# Editing a minibinder against UPF0102 protein ACD_44C00156G0004

The target was the bacterial UPF0102 protein ACD_44C00156G0004.

Target sequence: MGKLLLFLKKKFKWDRCLSKTLITKKIKGDMAEKIAADFLKKQGLRLLQSQFRTRLGEIDLIMQDDVTLVFVEVRFRSNTTYRSPEESIDGRKQKRIIHAAYAYLSRKKLSEDTTPCRFDVLALSGSLNKPSITWIKDAFD

Starting binder sequence: MREEDYARMVELLGPELAEKYRRMLEAAAATGGIYDYSAFTREEKRALHRAFRRNPRLLRRAAQ

All structures and binding effects described here were computed, not observed in experiments.

## Lysine 45 to isoleucine

With lysine 45 changed to isoleucine, the binder was predicted to grip far worse than its parent, the best design so far. Lys45, in the binder's third helix, had formed salt bridges with target Asp138 and Asp141 and a hydrogen bond to the Asp138 backbone. Isoleucine can supply neither interaction, and the design could not be placed reliably on the target.

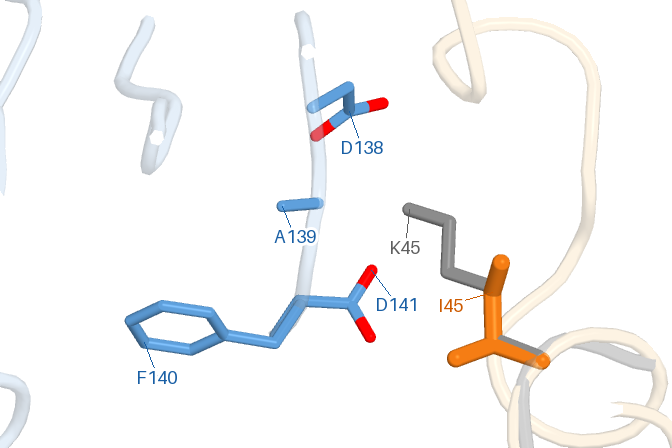
Lysine 45 (gray) to isoleucine (orange), overlaid on the parent's pose, with target Asp138, Phe140 and Asp141 in blue. The close-ups each come from a single predicted structure, whose polar contacts are dashed; the discussion ignores those that don't recur across predictions.

## Tyrosine 35 to methionine

Under the edit of tyrosine 35 to methionine, the modelled interface became neither stronger nor weaker. This binder strand residue still lay against target Thr134 and Ile136 and kept its backbone hydrogen bonds to Trp135 and Lys137. The pose shifted, with binder Tyr37 losing target Glu86 and binder His49 reaching Ser88. The parent stayed.

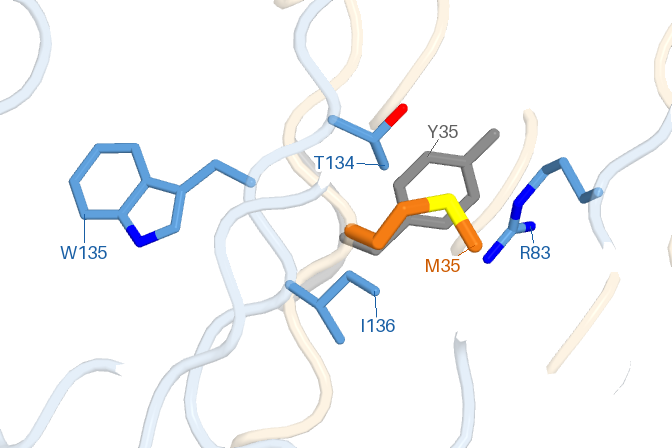
Tyrosine 35 to methionine, near target Thr134, Trp135 and Ile136.

## Phenylalanine 52 to methionine

Predicted binding after phenylalanine 52 to methionine moved neither up nor down. Phe52, in the binder's third helix, had made no consistent target contact. Methionine rested against target Glu86, but this brought no clear benefit and was not kept.

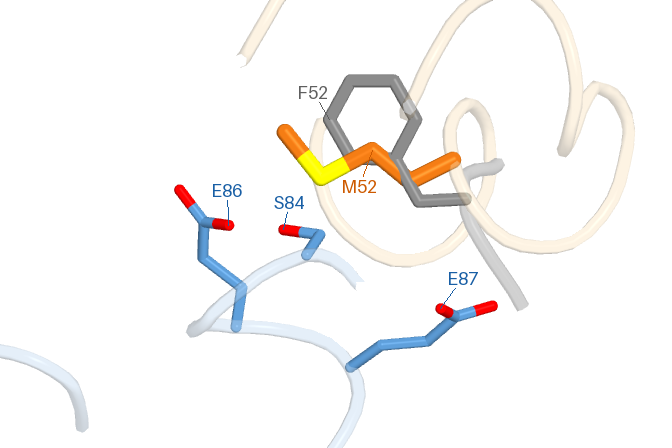
Phenylalanine 52 to methionine, near target Ser84, Glu86 and Glu87.

## Lysine 45 to phenylalanine

With lysine 45 changed to phenylalanine, the computed grip was far worse, and no dependable pose emerged. An aromatic ring offers bulk but no charge, probably a poor exchange beside target Asp138 and Asp141.

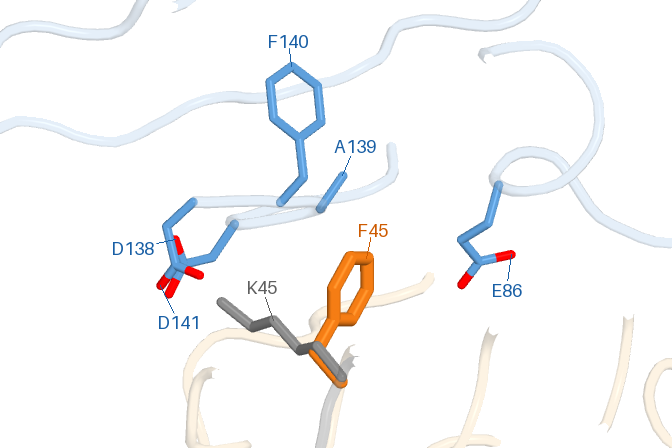
Lysine 45 to phenylalanine, overlaid on the parent's pose near target Asp138, Phe140 and Asp141.

## Lysine 45 to arginine

Under lysine 45 to arginine, the predicted interface became far weaker, again with no trustworthy placement. Arginine keeps the positive charge, so charge alone was evidently insufficient. Lysine's compact ammonium group may fit among the target's aspartates and backbone in a way that a broad, flat guanidinium cannot.

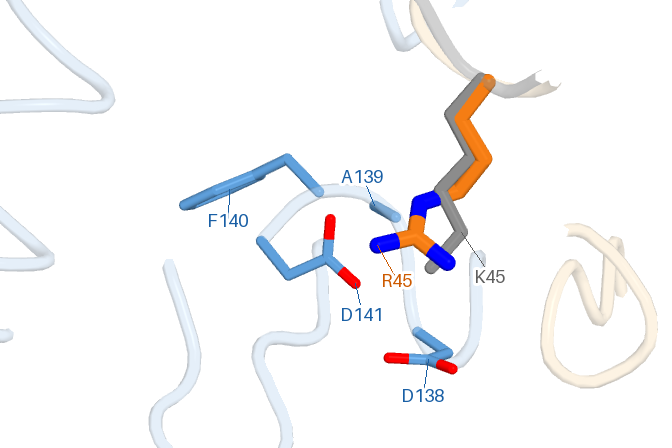
Lysine 45 to arginine, overlaid on the parent's pose near target Asp138 and Asp141.

## Tyrosine 35 to lysine

In the model, binding after tyrosine 35 to lysine stayed level with the parent, which was retained. Lysine preserved the strand pairing and the contacts with target Thr134 and Ile136, plausibly using its long aliphatic stem. Binder Gly33 lost its backbone bond to target Trp135, while binder Phe52 met Glu87.

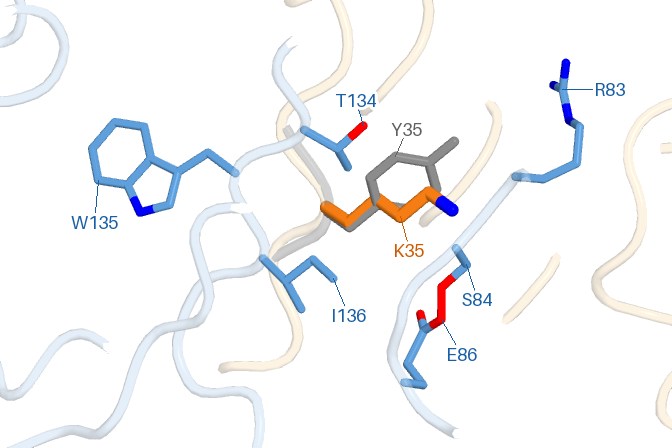
Tyrosine 35 to lysine, near target Thr134, Trp135 and Ile136.

## Lysine 45 to tyrosine

With lysine 45 changed to tyrosine, the binder was expected to hold the target far less well, and its position was uncertain. A hydroxyl can donate a hydrogen bond, but it cannot replace the salt bridges to target Asp138 and Asp141.

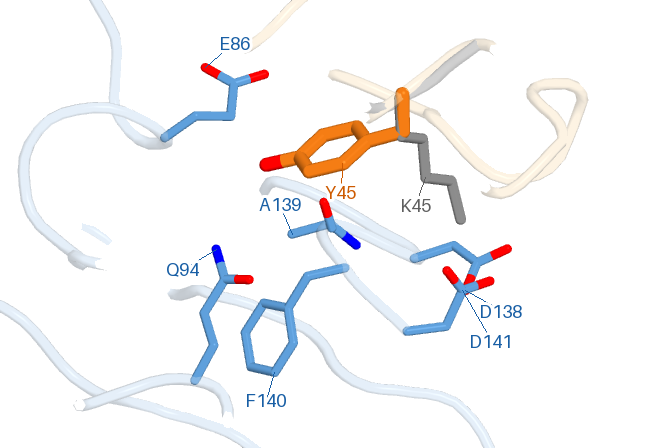
Tyrosine in place of lysine 45, overlaid on the parent's pose near target Asp138 and Asp141.

## Tyrosine 21 to arginine

Under tyrosine 21 to arginine, the modelled interface became stronger. Tyr21, in the binder's second helix, had not engaged the target consistently. Arginine lay against target Glu86 and formed a salt bridge with it, and binder Leu48 also came into contact with that glutamate. The new charge pair was the likely source of the gain, and this design became the parent.

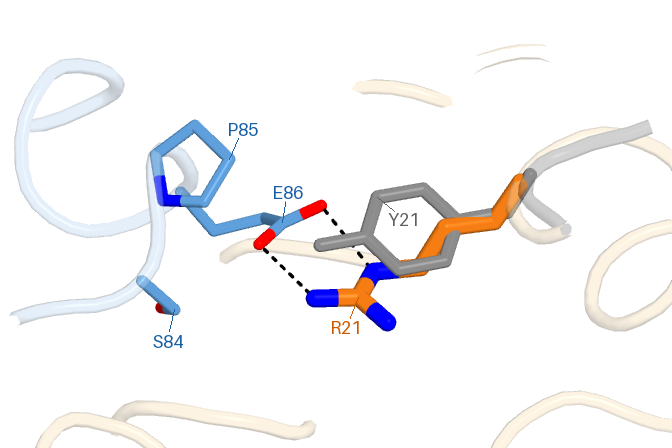
Tyrosine 21 to arginine, near target Ser84, Pro85 and Glu86.

## Glycine 33 to alanine

Computed binding after glycine 33 to alanine was about unchanged. This binder loop position kept its backbone bond to target Trp135, and the added methyl touched Thr134, while binder Leu48 slipped off Glu86. There seemed to be room for a small side chain but little reward, so glycine stayed.

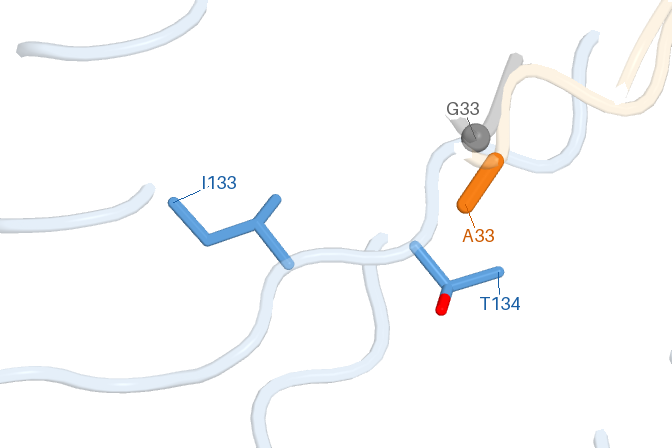
Glycine 33 to alanine, near target Ile133 and Thr134.

## Phenylalanine 52 to asparagine

With phenylalanine 52 changed to asparagine, the binder was predicted to grip far better. In this parent Phe52 touched target Glu86, whereas asparagine touched both Glu86 and Glu87. The binder's C-terminal end also settled onto target Tyr82, through contacts from Arg60 and Gln64 and a backbone hydrogen bond from Ala63. Binder Arg21 and Leu48 lost their packing against Glu86, though the salt bridge survived.

A small polar amide probably suited this acidic surface better than phenylalanine or methionine, and may have let the last helix approach. Asn52 was carried forward with Arg21.

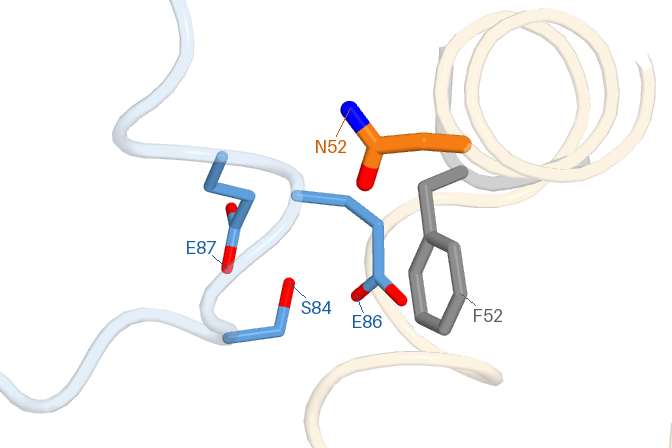
Phenylalanine 52 to asparagine, near target Ser84, Glu86 and Glu87.

## Tyrosine 35 to tryptophan

Under tyrosine 35 to tryptophan, the predicted interface became far weaker. Tryptophan kept the strand pairing and the contacts with target Pro85, Thr134 and Ile136, and added Ser84. Binder Asn52 gained a hydrogen bond to Ser84 and binder Arg60 reached Arg83, while binder His49 left Ile89. These contacts did not account for so large a drop.

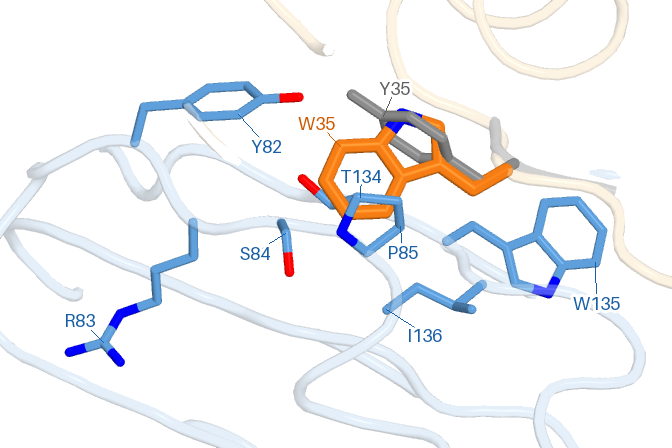
Tyrosine 35 to tryptophan, near target Ser84, Pro85, Thr134 and Ile136.

## Alanine 63 to tryptophan

Modelled binding after alanine 63 to tryptophan moved downward. Tryptophan still leaned on target Tyr82, but the backbone hydrogen bond to that residue disappeared. The large ring may have kept the end of the binder's fourth helix from sitting close enough.

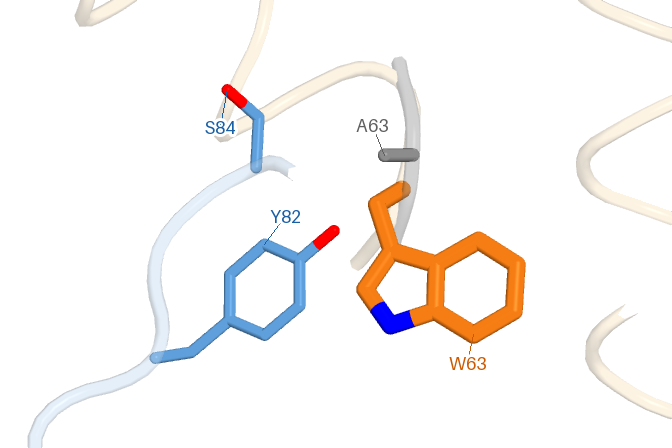
Alanine 63 to tryptophan, near target Tyr82 and Ser84.

## Leucine 58 to valine

With leucine 58 changed to valine, the computed grip improved. Neither residue, in the binder's fourth helix, made a lasting target contact. Binder Leu25, Tyr35 and Leu59 actually lost contacts with target Pro85, Ile136 and Glu86, respectively. The contacts left the gain unexplained, although altered packing within the binder was one possibility. This design, with Arg21, Asn52 and Val58, became the parent.

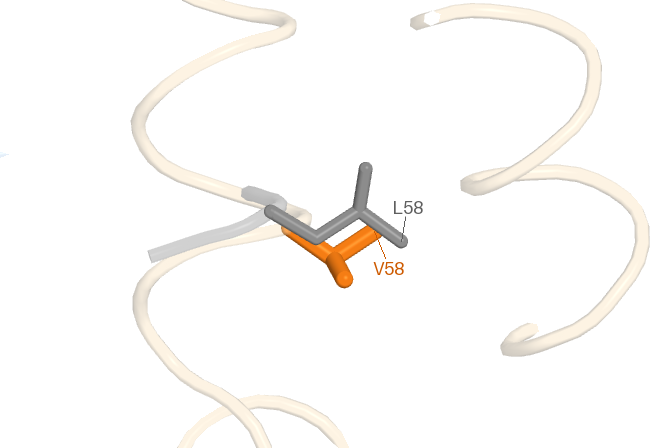
Leucine 58 to valine, with no target residue near enough to show.

## Arginine 60 to leucine

Under arginine 60 to leucine, the interface was expected to weaken. Binder Arg60 had lain against target Tyr82 and formed a salt bridge with Glu87. Leucine kept Tyr82 and added Arg83, while binder Tyr35 gained a hydrogen bond to Tyr82 and regained Ile136. These additions apparently did not make up for the lost charge pair.

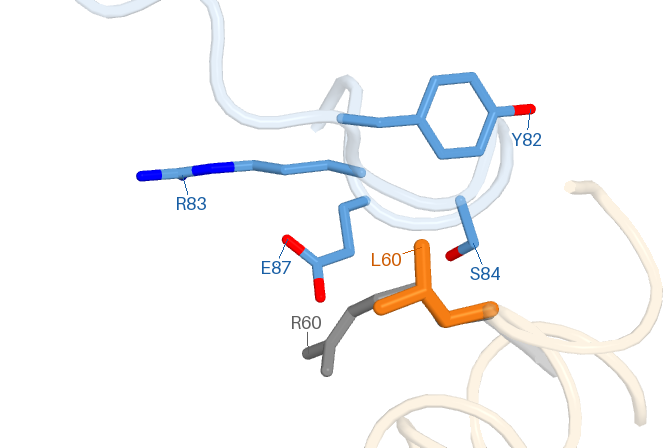
Arginine 60 to leucine, near target Tyr82, Arg83 and Glu87.

## Arginine 42 to glutamate

Predicted binding after arginine 42 to glutamate fell far below the parent's, and the complex had no reliable arrangement. Arg42, in the binder's third helix, had rested against target Asp141. Reversing its charge probably introduced repulsion at the same acidic patch that held binder Lys45.

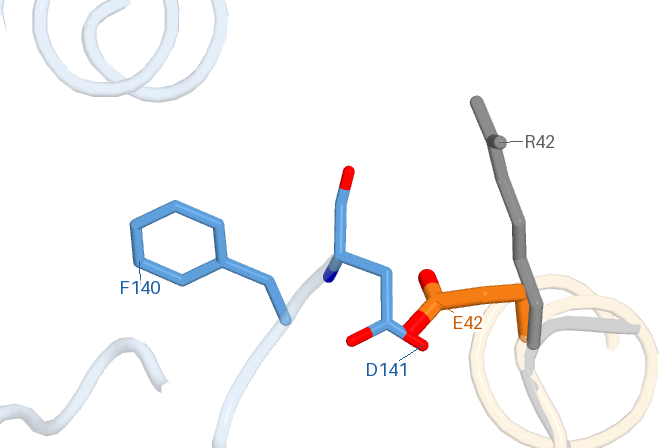
Arginine 42 to glutamate, overlaid on the parent's pose near target Phe140 and Asp141.

## Tyrosine 35 to leucine

With tyrosine 35 changed to leucine, the modelled grip was far worse, with no convincing pose. Tyr35 had touched target Pro85 and Thr134 while pairing with the target strand. Leucine's shorter, branched shape may have fitted poorly. Methionine and lysine had been tolerated in an earlier parent, however, so side-chain shape and background could not be separated.

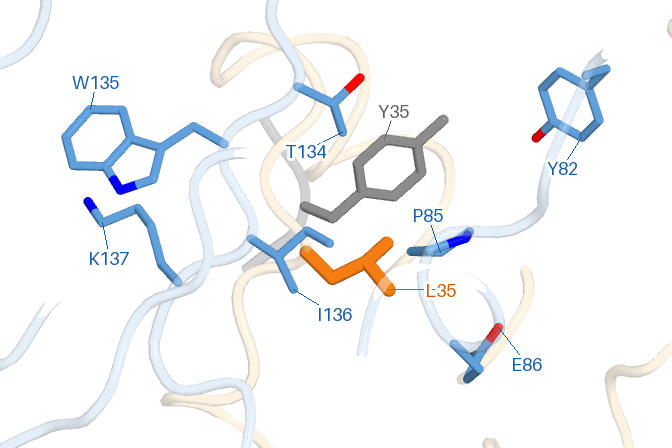
Tyrosine 35 to leucine, overlaid on the parent's pose near target Pro85, Thr134 and Ile136.

## Arginine 21 to threonine

Under arginine 21 to threonine, the predicted interface became far weaker. Short and uncharged, threonine lost the salt bridge to target Glu86 and made no stable contact of its own. Binder Arg60 and Ala63 also came away from target Tyr82, although binder Tyr35 regained Ile136. The salt bridge may therefore have helped position the C-terminal helix too.

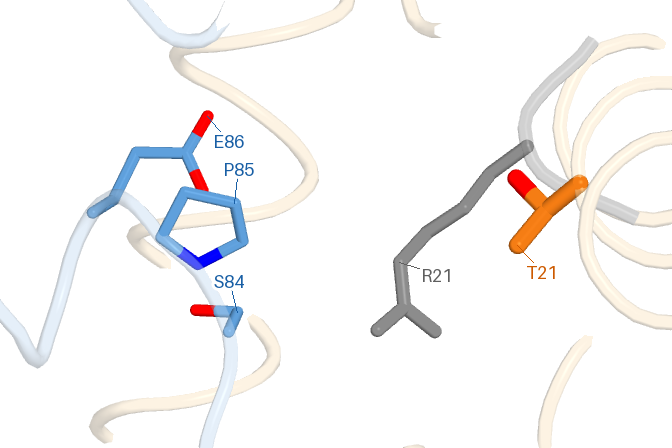
Arginine 21 to threonine, near target Ser84, Pro85 and Glu86.

## The final design

The best design combined tyrosine 21 to arginine, phenylalanine 52 to asparagine and leucine 58 to valine. It was predicted to bind far better than the starting binder, with a confidently modelled interface.

Final binder sequence: MREEDYARMVELLGPELAEKRRRMLEAAAATGGIYDYSAFTREEKRALHRANRRNPRVLRRAAQ

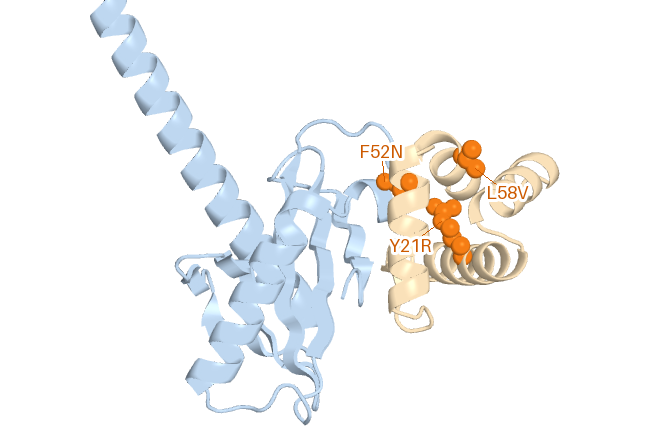
The final complex, with the target in pale blue, the binder in pale orange and the side chains that differ from the start as orange spheres.

## What this target wants from a binder

The predictions favored a paired strand supported by positive charges at two acidic patches. Binder Gly33, Tyr35 and Tyr37 made backbone bonds with target Trp135 and Lys137, and Tyr37 also hydrogen-bonded to Glu86. Tyrosine was the safest choice at position 35, where tryptophan and leucine fared badly.

At target Asp138 and Asp141, the predictions favored lysine specifically at binder position 45, with Arg42 alongside. At target Glu86 and Glu87, they favored Arg21 and Arg60 for salt bridges and the small, polar Asn52. Target Tyr82 was better served by a small Ala63 that kept its backbone bond, and Val58 helped without touching the target.

The edits to avoid, on these predictions, were replacing Lys45 even with arginine, placing an acid at 42, removing the charge at 21 or 60, and adding a bulky ring at 63. Extra contacts alone were a poor guide to predicted binding.